# Reading a minibinder interface on an Emticicia DUF4890 protein

One helical arginine, met by a cluster of acidic binder side chains, stands out in this site on the DUF4890 domain-containing protein from Emticicia. Around it, more arginines mingle with methionines and leucines. Every structure and binding effect described here comes from a prediction model, not a laboratory test.

Target sequence: MKKILLVCTLVGGLISGAFAQNDKATRGERTERTPEQRAELRTKRMQESLALSNDQYQKILAINLDQEKKREEARKEQKEKMAANREQLKANRAAIIKSYESVLTPEQMNKLHEDTKKRREEMRDKMRGRKK

Starting minibinder, 74 residues: SMTLREYVADKLNEFGDEPYVDADDMSDDEAMDRAIDLFFSLNEGDYPEEKDAAEDLLLLIVANGDEELAEVYL

Here is the predicted structure of the unmutated complex.
Amino acid sequence: MKKILLVCTLVGGLISGAFAQNDKATRGERTERTPEQRAELRTKRMQESLALSNDQYQKILAINLDQEKKREEARKEQKEKMAANREQLKANRAAIIKSYESVLTPEQMNKLHEDTKKRREEMRDKMRGRKK
Amino acid sequence: SMTLREYVADKLNEFGDEPYVDADDMSDDEAMDRAIDLFFSLNEGDYPEEKDAAEDLLLLIVANGDEELAEVYL
């Protein structure tokens, strides 16, 4: 419980500045939008919704482009923070398992692993059932 | 800094099935529900980037008060 709270505290600080970059080879190919493309997409949505004039469109596009470039920089910075948090989580899990191994028999460790797997499956089913 | 809704929208745009998700179209409760759903979808995946994204979502969800997932996945 205390270790979980420490992880939550660290993540909370990074979530405030977060941006994650998609790098998946087979799923992420649609995610190669540039800041320019993102700004144009947003501005076109605004044009249709607000009936922007041509002059307003150009001014809004410039504002949105500036914002998307700032967001890109913030996303890069948060990607580094998120990676550090993931490594800390992995280290904490490994340390806990090692501590348990120093006290439990191999049979007890196997039962712990199976119980954990079962609880995770039950949690997944419970949470996905909430979609409605 | 990014709000919960902005962060979840970015993850949905990167990893979800929808062509475009705007943070302003979600409540915080909807963002949490969608973050949890995306977590379970990505946590089943075998690709390293999906596993990393699942870990990122887990930490987000726990930071925003879902202790049930913390007890099981952390």

Mutations are always in the binder. Each design is compared with the reference, the best design so far, and its mutations carry forward only if it becomes the new reference.

## Helix 3 and its target partners

The first design combines p.Ser1Gly and p.Glu50Ala. Ser1 has no lasting target contact, while Glu50 in helix 3 forms a salt bridge with target Arg27. This variant is expected to bind on par with the reference. The bridge disappears and the pose shifts, adding binder Tyr20 against target Arg42 and binder Asp56 against target Arg86, which may compensate.

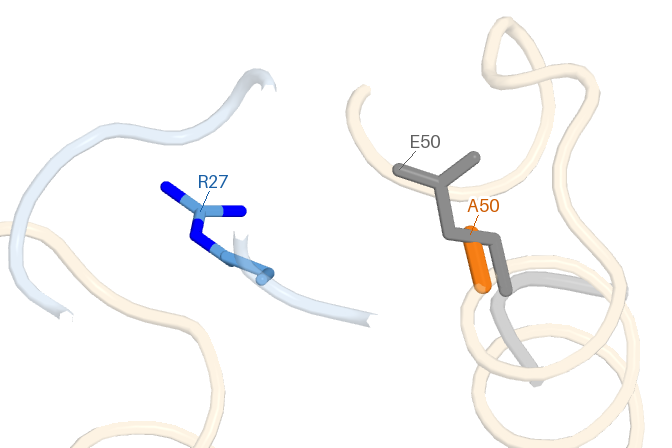
p.Glu50Ala beside target Arg27, with the old side chain gray, the new one orange and the target's residues blue. The close-ups each come from a single predicted structure, whose polar contacts are dashed; some don't hold up in repeat predictions, and the text doesn't count them.

Next, p.Glu49Asn and p.Leu59Gln alter helix 3, where Glu49 has no steady partner and Leu59 rests against target Asn85 and Leu89. This binder is predicted to stick worse than the reference. No reliable pose emerges. A polar amide probably suits target Leu89 poorly, although neither mutation is tested alone.

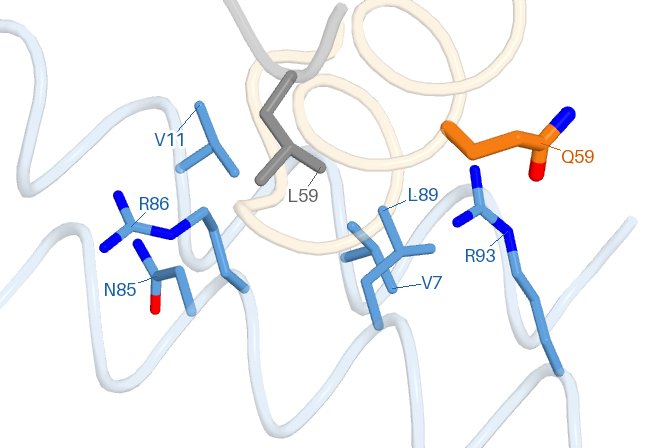
p.Leu59Gln laid onto the earlier pose, near target Asn85 and Leu89.

## The loop after helix 1

The mutation p.Tyr20Trp enlarges a ring lying against target Leu41 and Arg45. As I read the prediction, it is a non-event for binding. Tryptophan meets target Arg33 in a shifted pose. Binder Asp25 loses its salt bridge to target Arg45 while binder Glu6 gains one to target Arg71, plausibly an even trade.

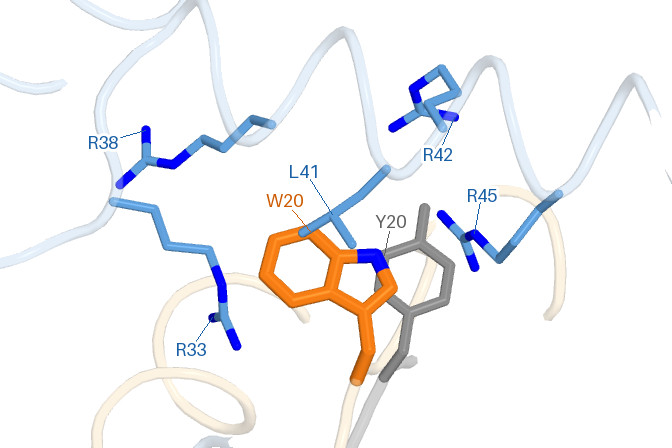
p.Tyr20Trp among target Arg33, Leu41 and Arg45.

With p.Gly16Tyr replacing a glycine whose backbone hydrogen-bonds to target Arg30, computed affinity holds steady. The binder moves, that bond vanishes and tyrosine only grazes target Leu6 and Asn22, so the bond seems dispensable.

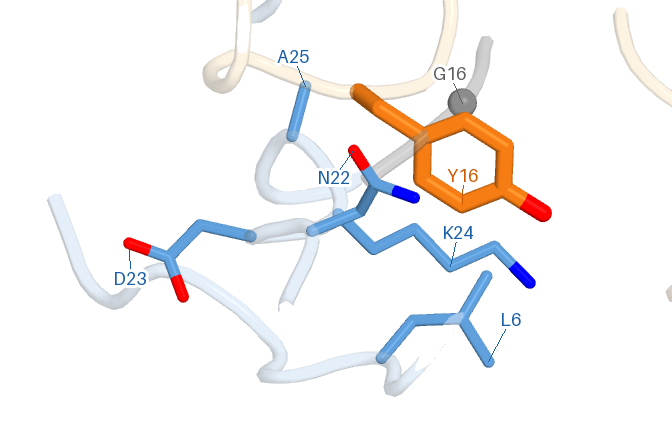
p.Gly16Tyr near target Leu6 and Asn22, with the old binder laid onto the new pose.

## Around the target's C-terminal helix

In helix 4, p.Glu71Leu replaces a residue with no steady target contact. The variant is expected to match the reference in binding. The pose shifts, but leucine also finds no partner, so its hydrophobic surface probably goes unused.

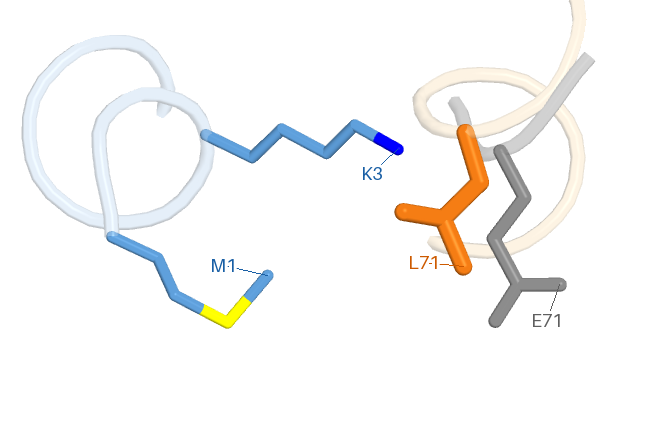
p.Glu71Leu with target Met1 and Lys3.

In helix 2, p.Phe40Trp changes a ring nestled against target Met123, Arg124 and Met127. The modelled binder holds the target less well than the reference. It cannot be placed with confidence; perhaps the larger indole does not fit where phenylalanine does.

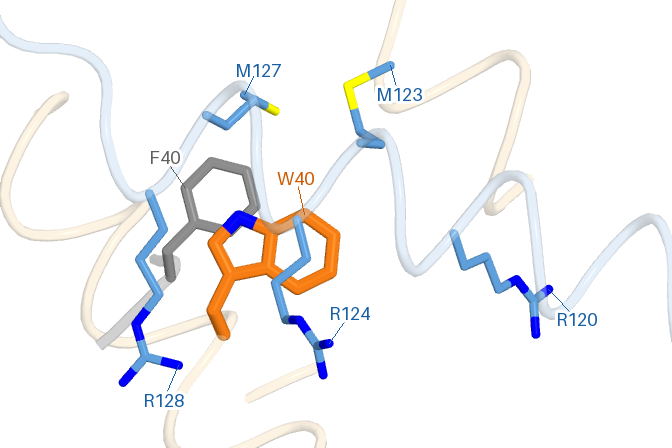
p.Phe40Trp beside target Met123, Arg124 and Met127.

The mutation p.Asp66Tyr replaces a loop residue that just brushes target Met127. I read it as a predicted gain for binding, and it becomes the reference. Tyrosine also only brushes that methionine, so local contacts do not explain the gain. In the shifted pose, binder Glu6 bridges to target Arg71, while target Arg130 trades a salt bridge with binder Glu68 for a backbone hydrogen bond with binder Asp33.

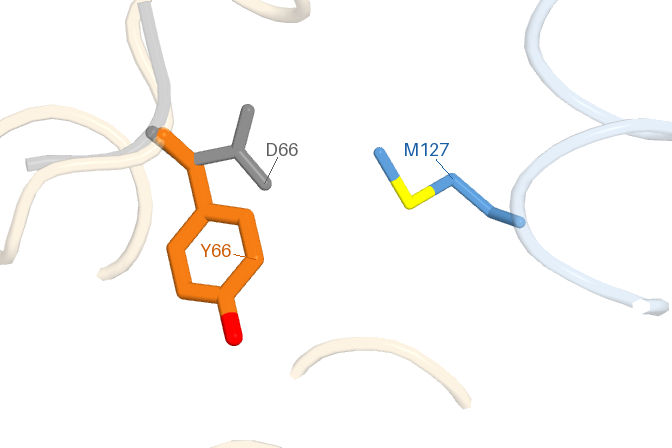
p.Asp66Tyr next to target Met127.

## Helices 1, 3 and 4 along the site

The pair p.Tyr7Gln and p.Gly45Ser changes a helix 1 ring touching target Gln78 and Met82, and a loop glycine without a steady partner. Predicted affinity rises, and this design becomes the reference. Gln7 lies against target Gln78 and hydrogen-bonds to it, while Ser45 stays free. As the pose shifts, binder Lys11 reaches target Met82 and binder Glu50 bridges to target Arg27. The amide pairing may help, but the credit cannot be divided.

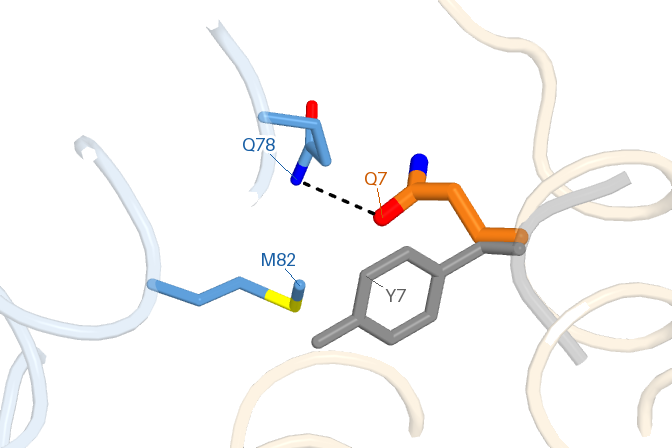
p.Tyr7Gln with target Gln78 and Met82.

Now p.Asp46Tyr joins p.Tyr73Phe. Loop residue Asp46 has no stable contact; Tyr73 in helix 4 leans on target Arg120 and Met123 and hydrogen-bonds to that arginine's backbone. Binding is predicted to equal that of the reference. Tyr46 stays free, while Phe73 keeps the packing and makes backbone hydrogen bonds to target Arg93 and Arg120, suggesting the hydroxyl is optional.

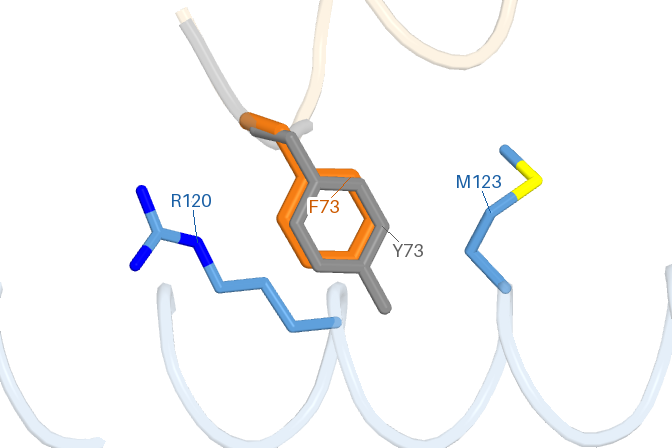
p.Tyr73Phe against target Arg120 and Met123.

The mutations p.Ile36Met and p.Asp52Glu alter a helix 2 contact with target Met127 and Arg130, and a helix 3 salt bridge to target Arg86. This binder is predicted to stick as well as the reference. In a shifted pose, Met36 touches only target Arg130. Glu52 keeps the bridge, which apparently accepts either acid.

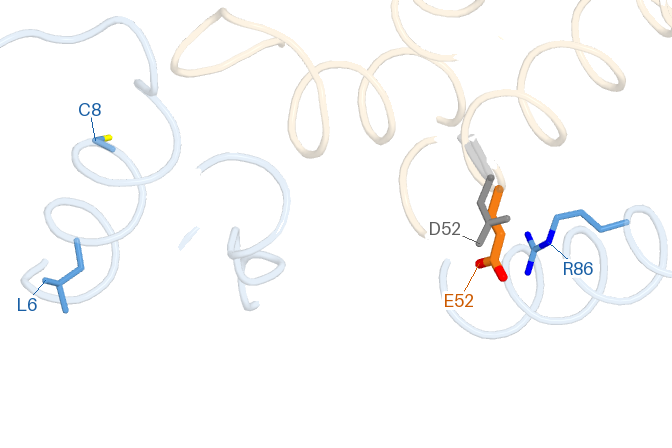
p.Asp52Glu beside target Arg86.

Another design pairs p.Asp52Glu with p.Glu55Leu. Both original helix 3 acids touch target Arg86, and Glu55 bridges to target Arg93. To my eye, the computed result is neutral for binding. Glu52 again keeps its bridge, while Leu55 lies along target Arg86 and Lys90, whose hydrocarbon stems may make up for the lost charge pair.

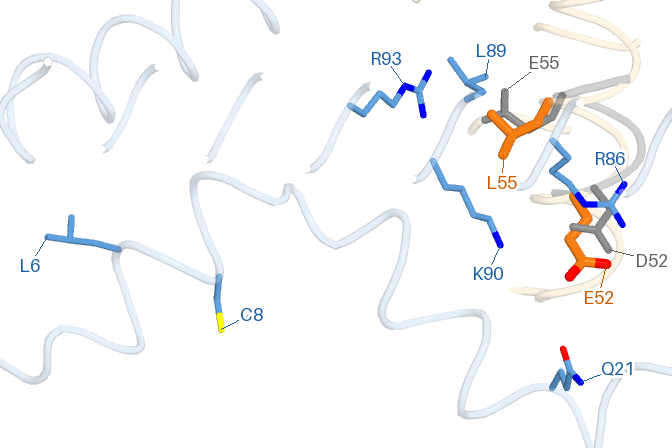
p.Glu55Leu and p.Asp52Glu near target Arg86, Lys90 and Arg93.

Next come p.Tyr47Asp and p.Val72Ala. Loop residue Tyr47 contacts target Lys24 and Gly28, and Val72 in helix 4 touches target Arg119, Arg120 and Met123. Modelled affinity stays level. Asp47 forms a salt bridge with target Lys24, while Ala72 retains contact with target Met123 and the backbone bond to target Arg120. The new bridge could offset lost packing.

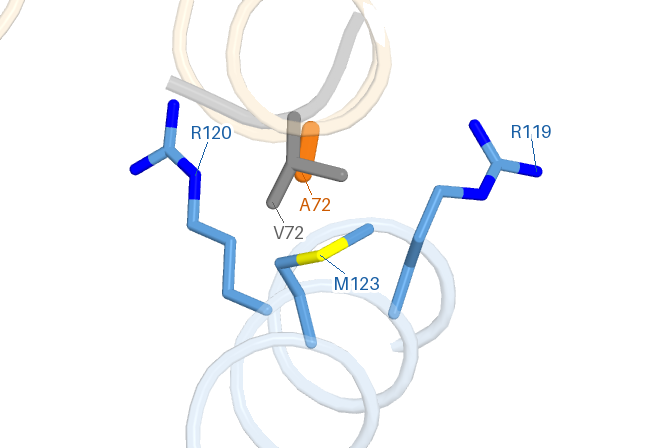
p.Val72Ala with target Arg119, Arg120 and Met123.

The pair p.Gln7Ile and p.Lys51Gly replaces the amide bonded to target Gln78 and a helix 3 lysine with no steady partner. This variant is predicted to bind more strongly than the reference, and takes its place. Ile7 still sits against target Gln78, so the hydrogen bond appears unnecessary, and binder Glu50 gains a bridge to target Arg30. Removing a positive charge may also suit this basic target, though neither mutation is isolated.

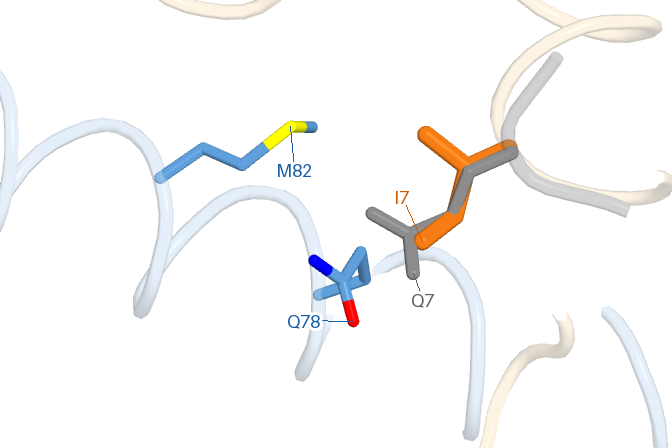
p.Gln7Ile near target Gln78 and Met82.

## The target's Met82 patch and the binder's loops

The mutations p.Lys11Phe and p.Glu44Thr replace a helix 1 lysine resting on target Met82 and a loop glutamate without lasting contacts. The binder is predicted to stick far worse than the reference. No trustworthy pose is available to explain this; ring bulk and lost negative charge are both possible causes.

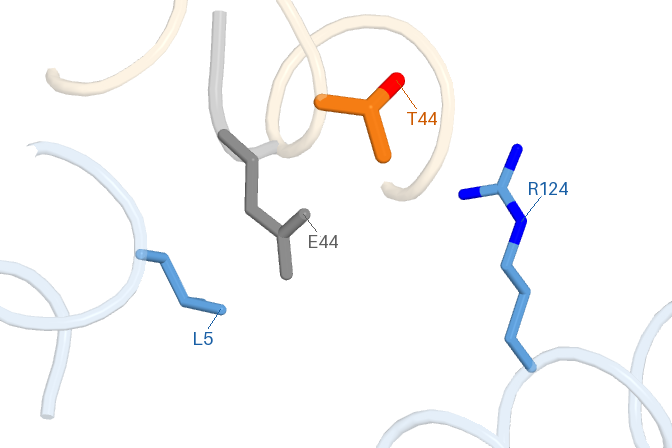
p.Glu44Thr laid onto the earlier pose, with target Leu5 and Arg124.

In the loops, p.Tyr20Gln removes the ring on target Leu41 and Arg45, while p.Glu44Val replaces the same unpartnered glutamate. I see a large predicted loss for binding. Neither new residue engages the target, and the shifted binder loses hydrogen bonds from its Asn13 and Pro19 to target Arg33. Since tryptophan is tolerated, position 20 may need an aromatic ring, but losing Glu44 could also be responsible.

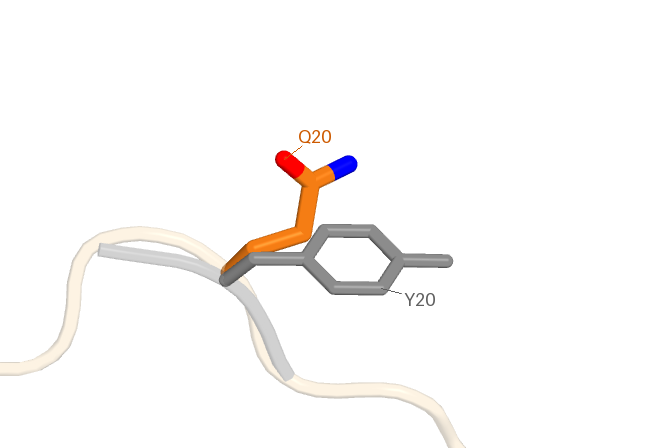
p.Tyr20Gln, with the old binder laid onto the new pose and no target residue close enough to draw.

With p.Phe15Ala and p.Asp56Val, a helix 1 ring grazing target Arg30 changes alongside a helix 3 acid that touches target Met82 and bridges to target Arg86. Computed affinity falls sharply. Ala15 has no steady contact, Val56 keeps only target Met82, and binder Lys11, Asn13 and Tyr20 lose contacts as the pose moves. The missing bridge may matter, or Phe15 may support the binder's own fold.

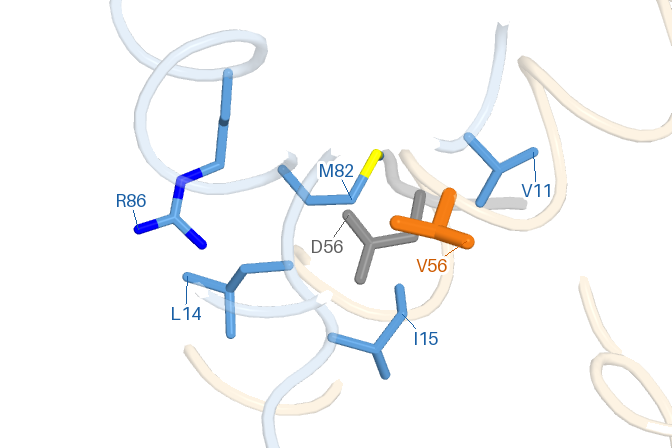
p.Asp56Val beside target Met82 and Arg86.

## The whole interface

The best design carries p.Tyr7Ile, p.Gly45Ser, p.Lys51Gly and p.Asp66Tyr relative to the start. It is predicted to bind far better than the starting design, with a confidently modelled interface.

Its sequence: SMTLREIVADKLNEFGDEPYVDADDMSDDEAMDRAIDLFFSLNESDYPEEGDAAEDLLLLIVANGYEELAEVYL

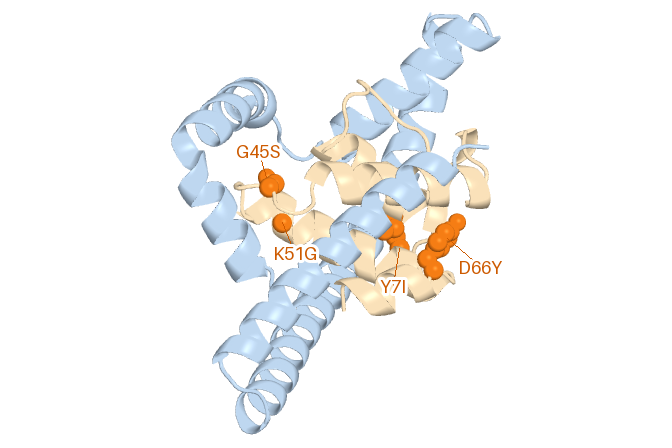
The final complex, with the target pale blue, the binder pale orange and side chains that differ from the start as orange spheres.

The predictions favor an acidic binder with well-fitted hydrophobic patches. Binder Asp22, Asp24 and Asp25 face target Arg42 and Arg45, while binder Asp52 and Asp56 hold target Arg86, with glutamate also accepted at 52. For packing, the predictions favor an aromatic at binder position 20, phenylalanine at 40, leucine at 59 and either tyrosine or phenylalanine at 73. Tyr66 is the only individually isolated gain; isoleucine at 7 is favored in company with glycine at 51.

They argue against tryptophan at 40. More tentatively, because these changes come in pairs, they discourage glutamine at 20 or 59, a bulky ring at 11, trimming Phe15, and giving up the acids at 44 or 56.